# Mutational analysis of a nanobody directed at a leucine-rich repeat protein

The target was a leucine-rich repeat domain-containing protein from Nostocales, possibly a single domain of a longer chain.

Target sequence: MTEAELLQVIEKAARDGVTKLDLRFNQLSSLPAEIGQLTNLKILRLRGNPLPIPPEILDRPKPGDVKKILNFYFLLQ

The starting binder was a nanobody of 125 residues, numbered here sequentially and not by an antibody scheme.

Starting sequence: QVQLVESGGGSVQAGGSLRLSCAASGSTFNIGLTGWFRQAPGKEREGVAALFWDDGDTYYANSVKGRFTVSLDNAKNTVYLQMNSLKPEDTALYYCAAIVLIPTDGSKYAYEKYWGQGTQVTVSA

This is the structural model for those sequences.
Amino acid sequence: MTEAELLQVIEKAARDGVTKLDLRFNQLSSLPAEIGQLTNLKILRLRGNPLPIPPEILDRPKPGDVKKILNFYFLLQ
Amino acid sequence: QVQLVESGGGSVQAGGSLRLSCAASGSTFNIGLTGWFRQAPGKEREGVAALFWDDGDTYYANSVKGRFTVSLDNAKNTVYLQMNSLKPEDTALYYCAAIVLIPTDGSKYAYEKYWGQGTQVTVSA
């Protein structure tokens, strides 16, 4: 998935007010700042992407904890 | 706006201990996460430890597990890094960074990163 395609997915998800977003196995190396637009998001699945996020953060305290994942991701940038 | 100031660096012999402080000032009630990083000359910056402000959860790099402990004093808005059993390989400039959630239009959030200026830790054999 390209960065441009990911931005389109994020924009649609924001319009639709989605609570879960599954991006596993999409060859993503980064997340755009626009991911913060998903204010209704409760679950974000990212396993299987070359992201600089330790796997244990992806599952803590539960799989897909959005705030912990994004706090950690942006800390590392 | 958040300002971070590191302190507590210095020189110690191998096996010694130091405690670093990362004092936050300004709009600190929106800090989500504080992390400690280090950079030795000629090496890339690496993450060392992190603490989530809301529930106290922590993360440690494998190279420091069991030796370093991160903690938060809410009353002082200060995150500490207790470094025990120090090795010459721990010699580096240590930085703290914080992620702050800033409200924007439409109930959205921006994740903003703020850095301290660093404190030197030197461990001699």

The site was largely helical. Target L70, F72, F74, L75 and L76 formed a hydrophobic surface around the polar N71, bordered by the basic R60, K67 and K68. Binder CDR1 and framework F37 lay against the hydrophobic residues, CDR2 spanned F72 and the basic edge, and CDR3 covered F74 and reached towards Q37.

All structures, and all judgements of whether binding rose, fell or held, were computed rather than measured. Each round mutated the best design so far, termed the baseline.

## 1. A50V and F52L

Taken together, A50V and F52L were predicted to bind far less tightly than the baseline. In CDR2, A50 had grazed target F72 and L75, while F52 had rested against K68 and F72. The variant could not be placed reliably. Added bulk at 50 or loss of the ring at 52 could have been responsible.

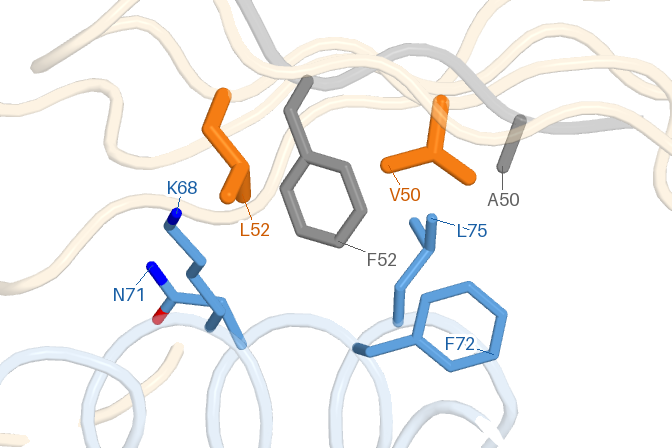
A50V and F52L near target K68, N71, F72 and L75, with old side chains in gray, new ones in orange and target residues in blue. Each close-up shows one of several predicted models, with close polar atoms joined by dashes; the description keeps to bonds found in a majority of the models.

## 2. A50T

Relative to the baseline, A50T was predicted to bind worse. Threonine pressed against target F72, which alanine had only brushed, so closer contact brought no benefit. Like valine, threonine branches next to the backbone and may have crowded this position. Its hydroxyl may also have suited the nonpolar surroundings poorly.

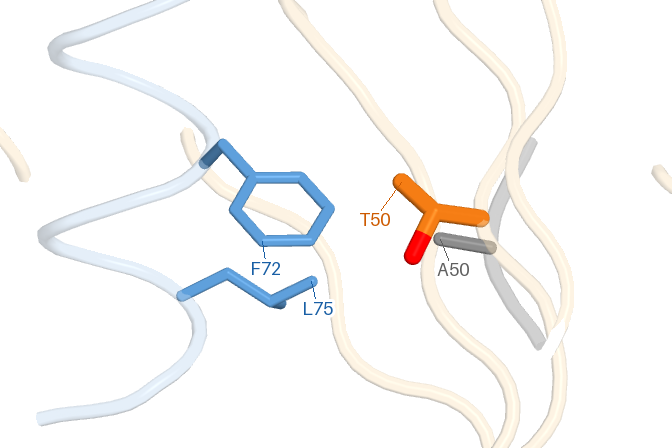
A50T beside target F72 and L75.

## 3. L33F

The L33F variant was assessed next, and its computed binding was far weaker than that of the baseline. In CDR1, L33 had fitted against target N71, F72 and L75, whereas phenylalanine yielded no dependable complex. Both side chains are hydrophobic, which suggested that the rigid ring was too large or the wrong shape.

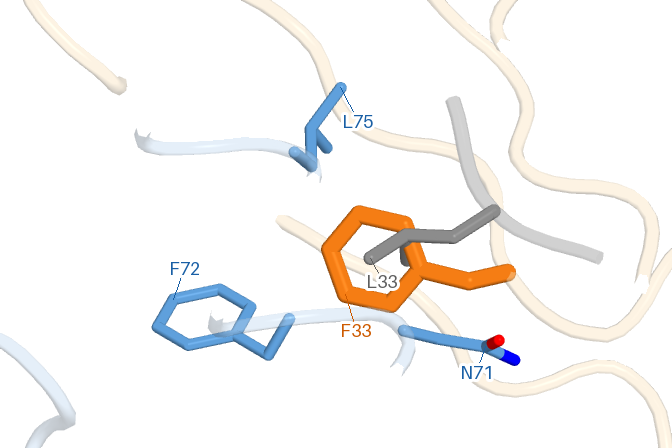
L33F beside target N71, F72 and L75.

## 4. F52Y, Y59Q and K108V

If tested, the combination of F52Y, Y59Q and K108V would be expected to fall far behind the baseline. F52 had contacted target K68 and F72, Y59 had spread across P54, E56, I57 and F72, and CDR3 residue K108 had leaned on Q37. No credible binding arrangement emerged. Losing the broad ring at 59 was a plausible cause, although no mutation was isolated.

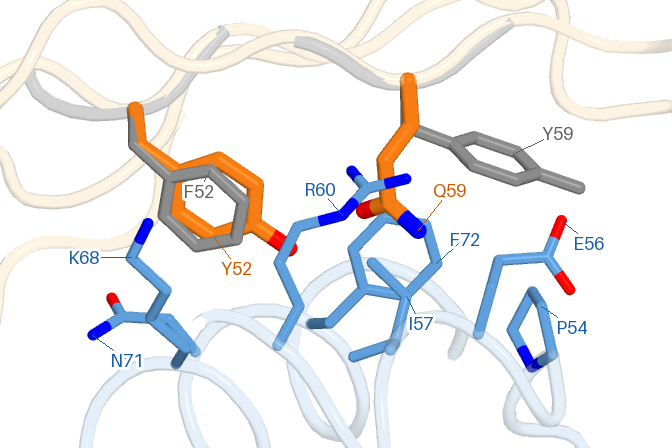
Y59Q and F52Y near target P54, I57, K68 and F72, with the variant laid onto the earlier design's pose.

## 5. Y59L and K108L

By the model's reckoning, the variant carrying Y59L and K108L was a far weaker binder than the baseline. Its position on the target was again uncertain. Leucine kept 59 hydrophobic but probably could not span target P54, E56, I57 and F72 as tyrosine had. Replacing the lysine beside target Q37 remained an alternative explanation.

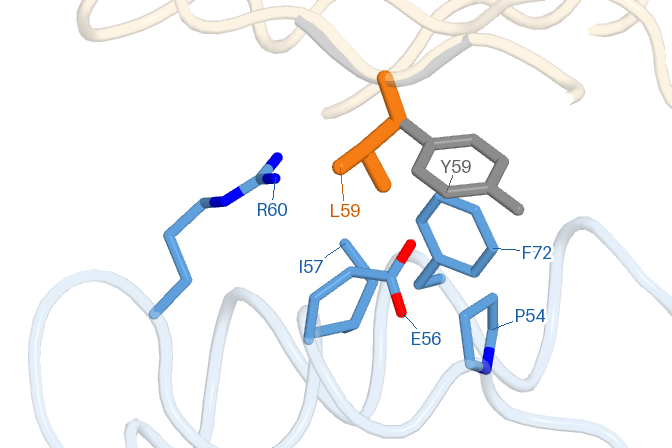
Y59L near target P54, E56, I57 and F72, with the variant laid onto the earlier design's pose.

## 6. L33F, I99H and K113D

L33F with I99H and K113D gave a far worse predicted binder, with no reliable pose. In CDR3, I99 had nestled against target N71, F74 and L75, and K113 had hydrogen-bonded to the backbone of L75 and Q77. Histidine is more polar than isoleucine, and aspartate cannot donate hydrogen bonds as lysine does. However, L33F alone had already produced a comparable decline, so the other mutations could not be judged.

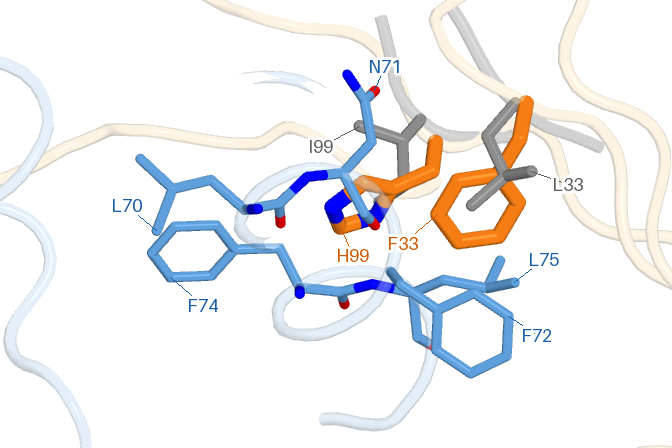
L33F and I99H near target N71, F72, F74 and L75, with the variant laid onto the earlier design's pose.

## 7. L101N

Taken alone, L101N was predicted to bind more tightly than the baseline. The CDR3 leucine had made no persistent contact, whereas asparagine lay against target K67 and hydrogen-bonded to N71. A short amide appeared well matched to this polar margin. Elsewhere, binder K108 gained a backbone hydrogen bond with target T39 and F52 reached I57, although Y111 drew away from L70 and N71. L101N was carried forward.

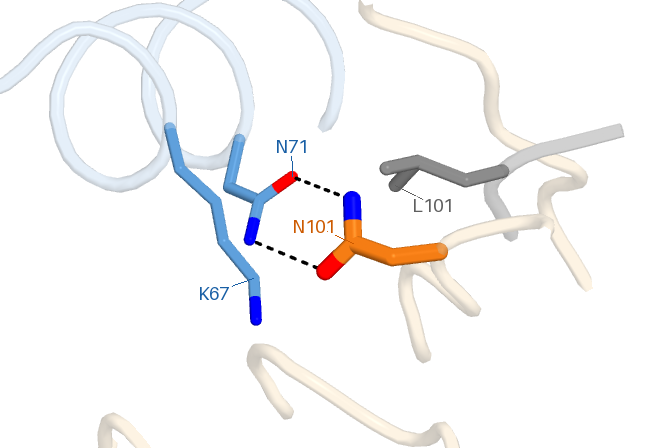
L101N beside target K67 and N71.

## 8. S107Q, Y109N and Y111V

Relative to the new baseline, S107Q, Y109N and Y111V together were predicted to bind worse. S107 had formed a backbone hydrogen bond with target T39, which glutamine only skimmed. Y109 had packed against L70, N71 and F74 and hydrogen-bonded to L70 and N71, whereas asparagine found no lasting partner. V111 still touched F74. The binder's K108 also lost its bond to T39, suggesting a general loosening of CDR3.

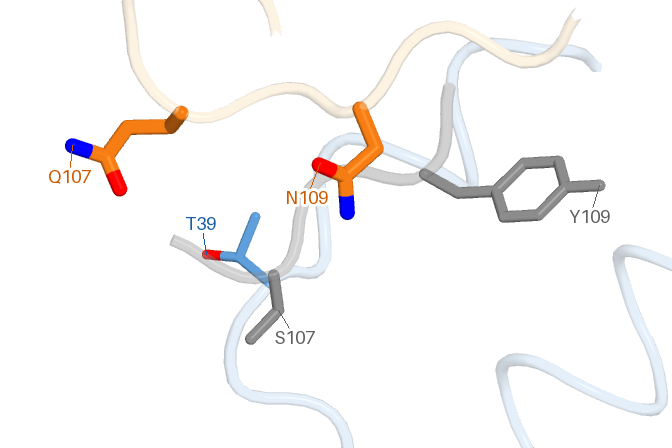
Y109N and S107Q near target T39, with the old binder laid onto the new pose.

## 9. Y111F

For Y111F on its own, computed binding was weaker than that of the baseline. Phenylalanine kept the contact with target F74 and added L70 and N71, so the local packing did not explain the decline. The cost may have arisen in CDR2, where F52 left target I57, D57 lost packing against K68, and T58 lost its backbone hydrogen bond to R60.

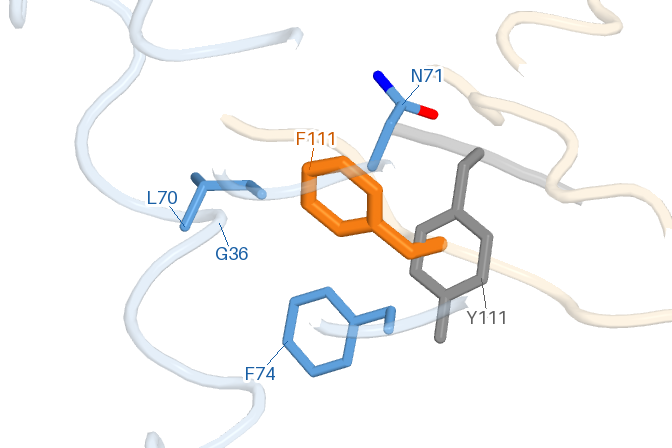
Y111F among target G36, L70, N71 and F74.

## 10. G106D

If tested, G106D would be expected to trail the baseline. Glycine had lightly touched target T39, and aspartate made no stable contact. Nearby, binder K108 and Y109 lost hydrogen bonds to the backbone of T39 and L70, respectively. Glycine permits backbone angles that other residues disfavor, so the mutation may have reshaped CDR3.

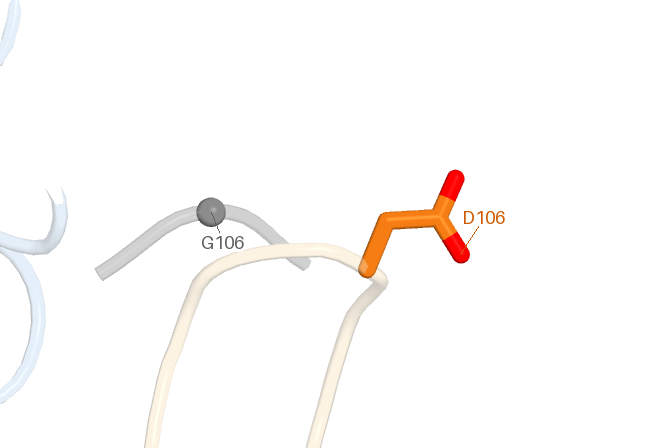
G106D, with the old binder laid onto the new pose and no target residue close enough to be drawn.

## 11. F52I and K113H

The model rated the variant with F52I and K113H a far weaker binder than the baseline. F52 had covered target I57, K68 and F72, while K113 had hydrogen-bonded to the backbone of F74, L75 and Q77. No convincing pose remained. Isoleucine lacks the flat aromatic face, and histidine lacks the reach and steady charge of lysine, so either loss could have mattered.

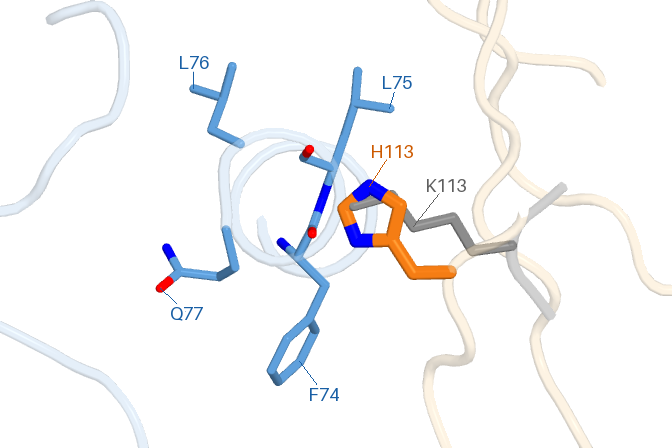
K113H beside target F74, L75, L76 and Q77.

## 12. L33I, Y109I and Y111F

L33I with Y109I and Y111F gave a better predicted binder. I33 kept leucine's contacts with target N71, F72 and L75. I109 gave up tyrosine's interactions with L70, N71 and F74 but formed a backbone hydrogen bond with G36, while F111 covered L70 as well as F74. Because Y111F alone had been unfavorable, the gain presumably depended on one or both of its companions, perhaps through repacking of CDR3. All three mutations were carried forward.

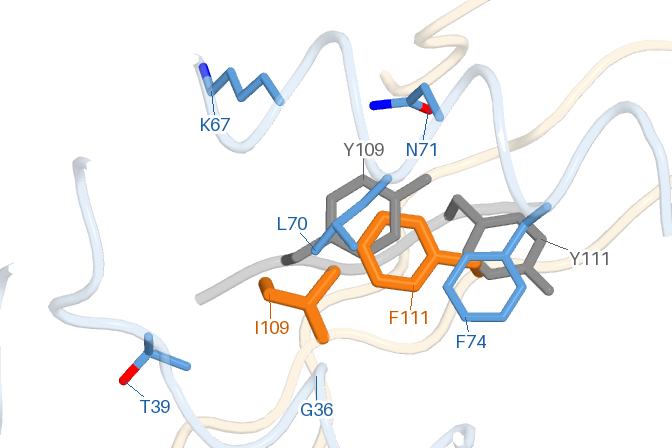
Y109I and Y111F near target G36, T39, L70, N71 and F74.

## 13. F52W

Taken alone, F52W was predicted to bind about as tightly as the baseline. Tryptophan preserved the contacts with target I57, K68 and F72, reached R60, and hydrogen-bonded to the K68 backbone. The position evidently had room for a larger ring, but the added contacts brought no clear advantage, and F52 was retained.

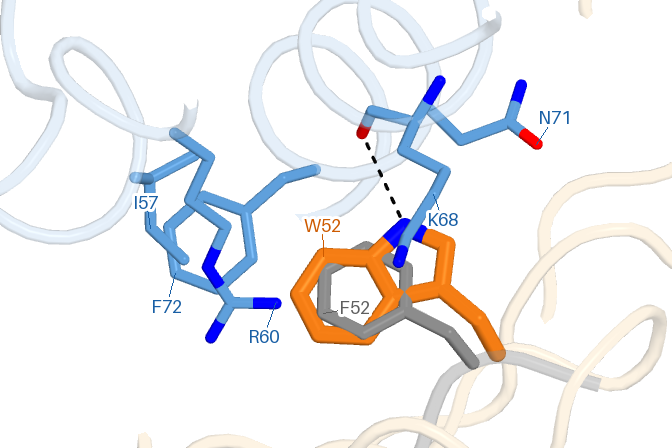
F52W among target I57, R60, K68 and F72.

## 14. I33D

Relative to the baseline, I33D was expected to bind far worse. Isoleucine had sat against target N71, F72 and L75, and the aspartate variant had no well-defined pose. Burying a carboxylate beside F72 and L75 would be costly. Together with L33F, this pointed to a need for a medium-sized aliphatic side chain.

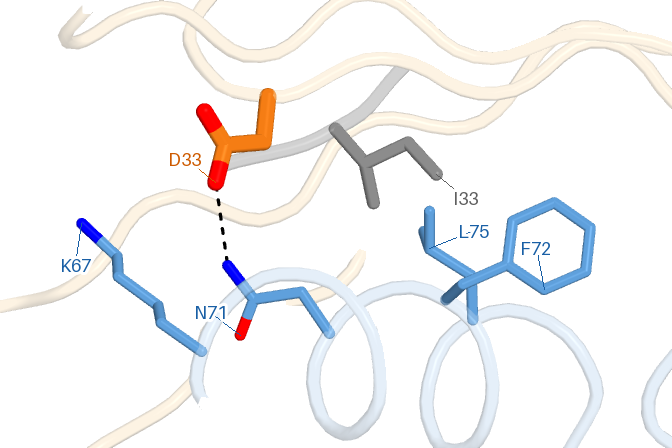
I33D near target K67, N71, F72 and L75.

## 15. D55Y, Y59L and N101I

With D55Y, Y59L and N101I combined, computed binding was far weaker than that of the baseline. Y55 lost the salt bridge to target K68. L59 kept only F72 from tyrosine's broad footprint, and I101 grazed K67 and N71 without the hydrogen bond. Binder D57 also lost its salt bridge to R60. Each mutation removed an interaction, so none could be singled out.

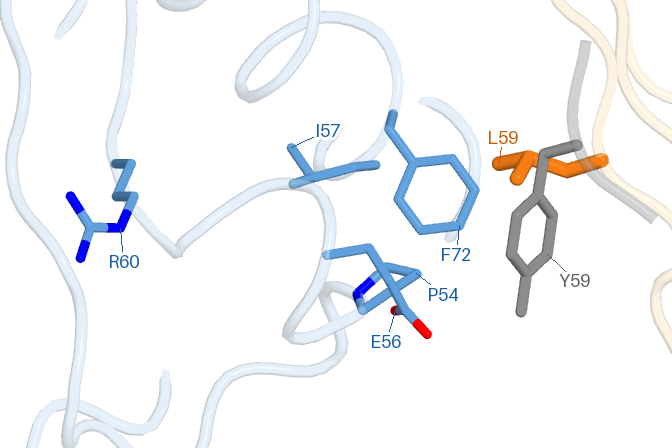
Y59L near target P54, E56, I57, R60 and F72.

## 16. F111S

If tested, F111S would be expected to come out behind the baseline. Phenylalanine had bridged target L70 and F74, whereas serine touched only F74. The small polar side chain probably left part of this hydrophobic surface uncovered.

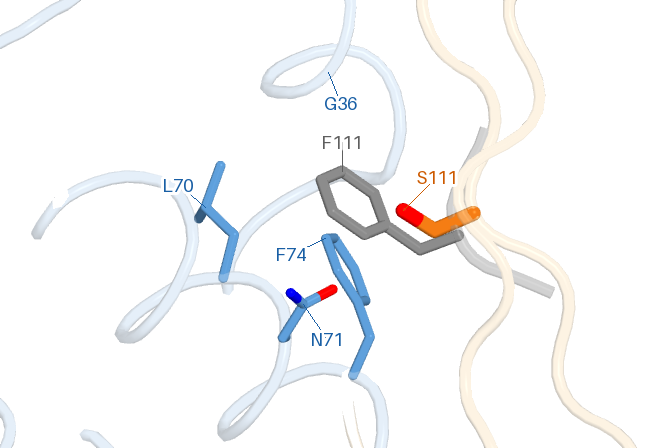
F111S near target G36, L70, N71 and F74.

## 17. G35I and A110I

By the model's reckoning, G35I with A110I made a stronger binder than the baseline. In CDR1, glycine had scarcely reached target L75, while isoleucine packed against both F72 and L75. Binder A50 and A97 also settled against F72 and L75, respectively, although I33 left L75. Neither residue at 110 contacted the target consistently. Filling a gap at 35 was thus the likelier explanation, though A110I may have acted indirectly. Both mutations were carried forward.

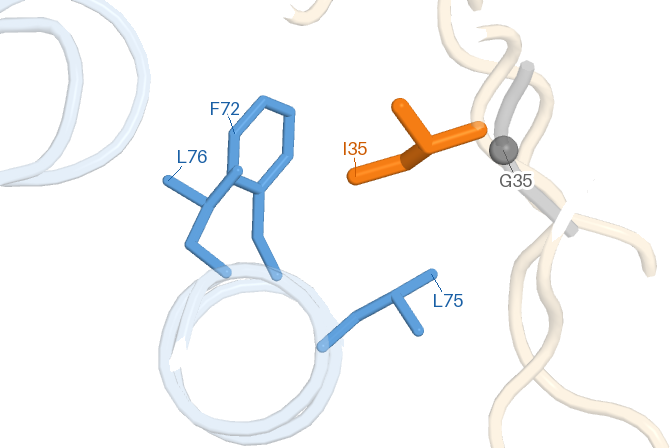
G35I beside target F72, L75 and L76.

## 18. I33T, I35D and I109L

I33T with I35D and I109L gave a far worse predicted binder, which could not be positioned with confidence. I33 had contacted target N71 and F72, I35 had contacted F72 and L75, and I109 had bonded to G36 through its backbone. Introducing a hydroxyl and a charge against the hydrophobic center was the most plausible cause, although I109L could not be excluded.

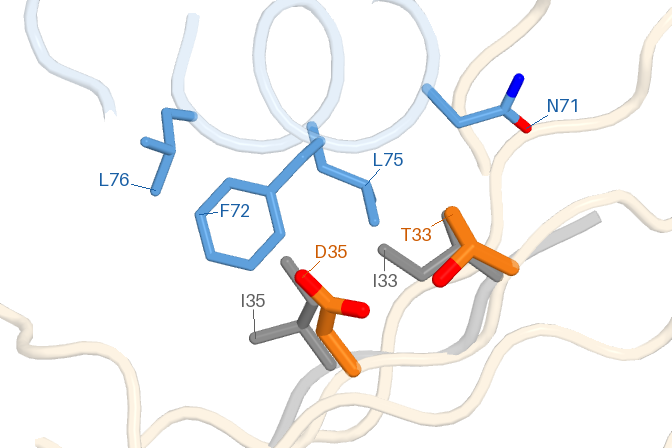
I33T and I35D near target N71, F72, L75 and L76.

## The best design and the preferences of the target

The best design came from round 17 and carried L33I, G35I, L101N, Y109I, A110I and Y111F. It had a confidently modelled interface and was predicted to bind far better than the starting nanobody.

Final sequence: QVQLVESGGGSVQAGGSLRLSCAASGSTFNIGITIWFRQAPGKEREGVAALFWDDGDTYYANSVKGRFTVSLDNAKNTVYLQMNSLKPEDTALYYCAAIVNIPTDGSKIIFEKYWGQGTQVTVSA

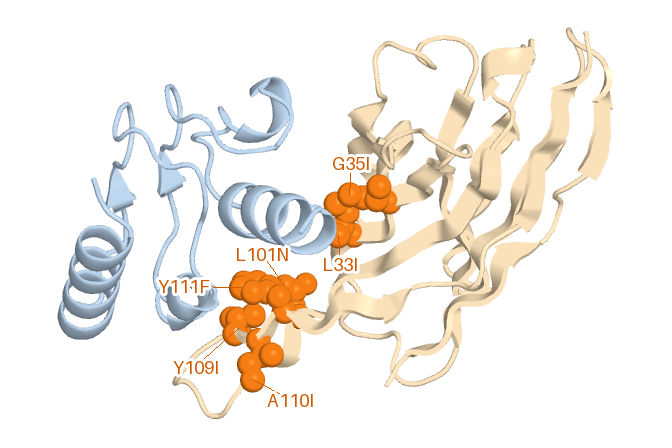
The final complex, with the target in pale blue, the binder in pale orange and side chains that differ from the start as orange spheres.

The predictions favored close hydrophobic packing around target F72, F74 and L75. This came from binder I33, I35 and I99, together with framework F37 and a small alanine at 50. Aromatic rings suited the flanks: phenylalanine or tryptophan at 52, tyrosine at 59, and phenylalanine at 111 when accompanied by I33 and I109. The case for Y59, I35 and I99 rested only on combined mutations.

At the rim, the favored design was polar. Binder N101 hydrogen-bonded to target N71, and K113 and I109 bonded to the target backbone at Q77 and G36. Binder D54, D55 and D57 formed salt bridges along the basic edge of K67, K68 and R60, although their individual contributions were not tested.

The predictions argued against a charge or an aromatic ring at 33, a branched residue at 50, aspartate in place of G106, and serine at 111. Variants that removed the ring at 52 or 59, or placed a charge at 35, also fared poorly, always alongside other mutations. Extra contacts alone did not ensure better predicted binding; the favored designs matched side-chain shape and polarity to each part of the site.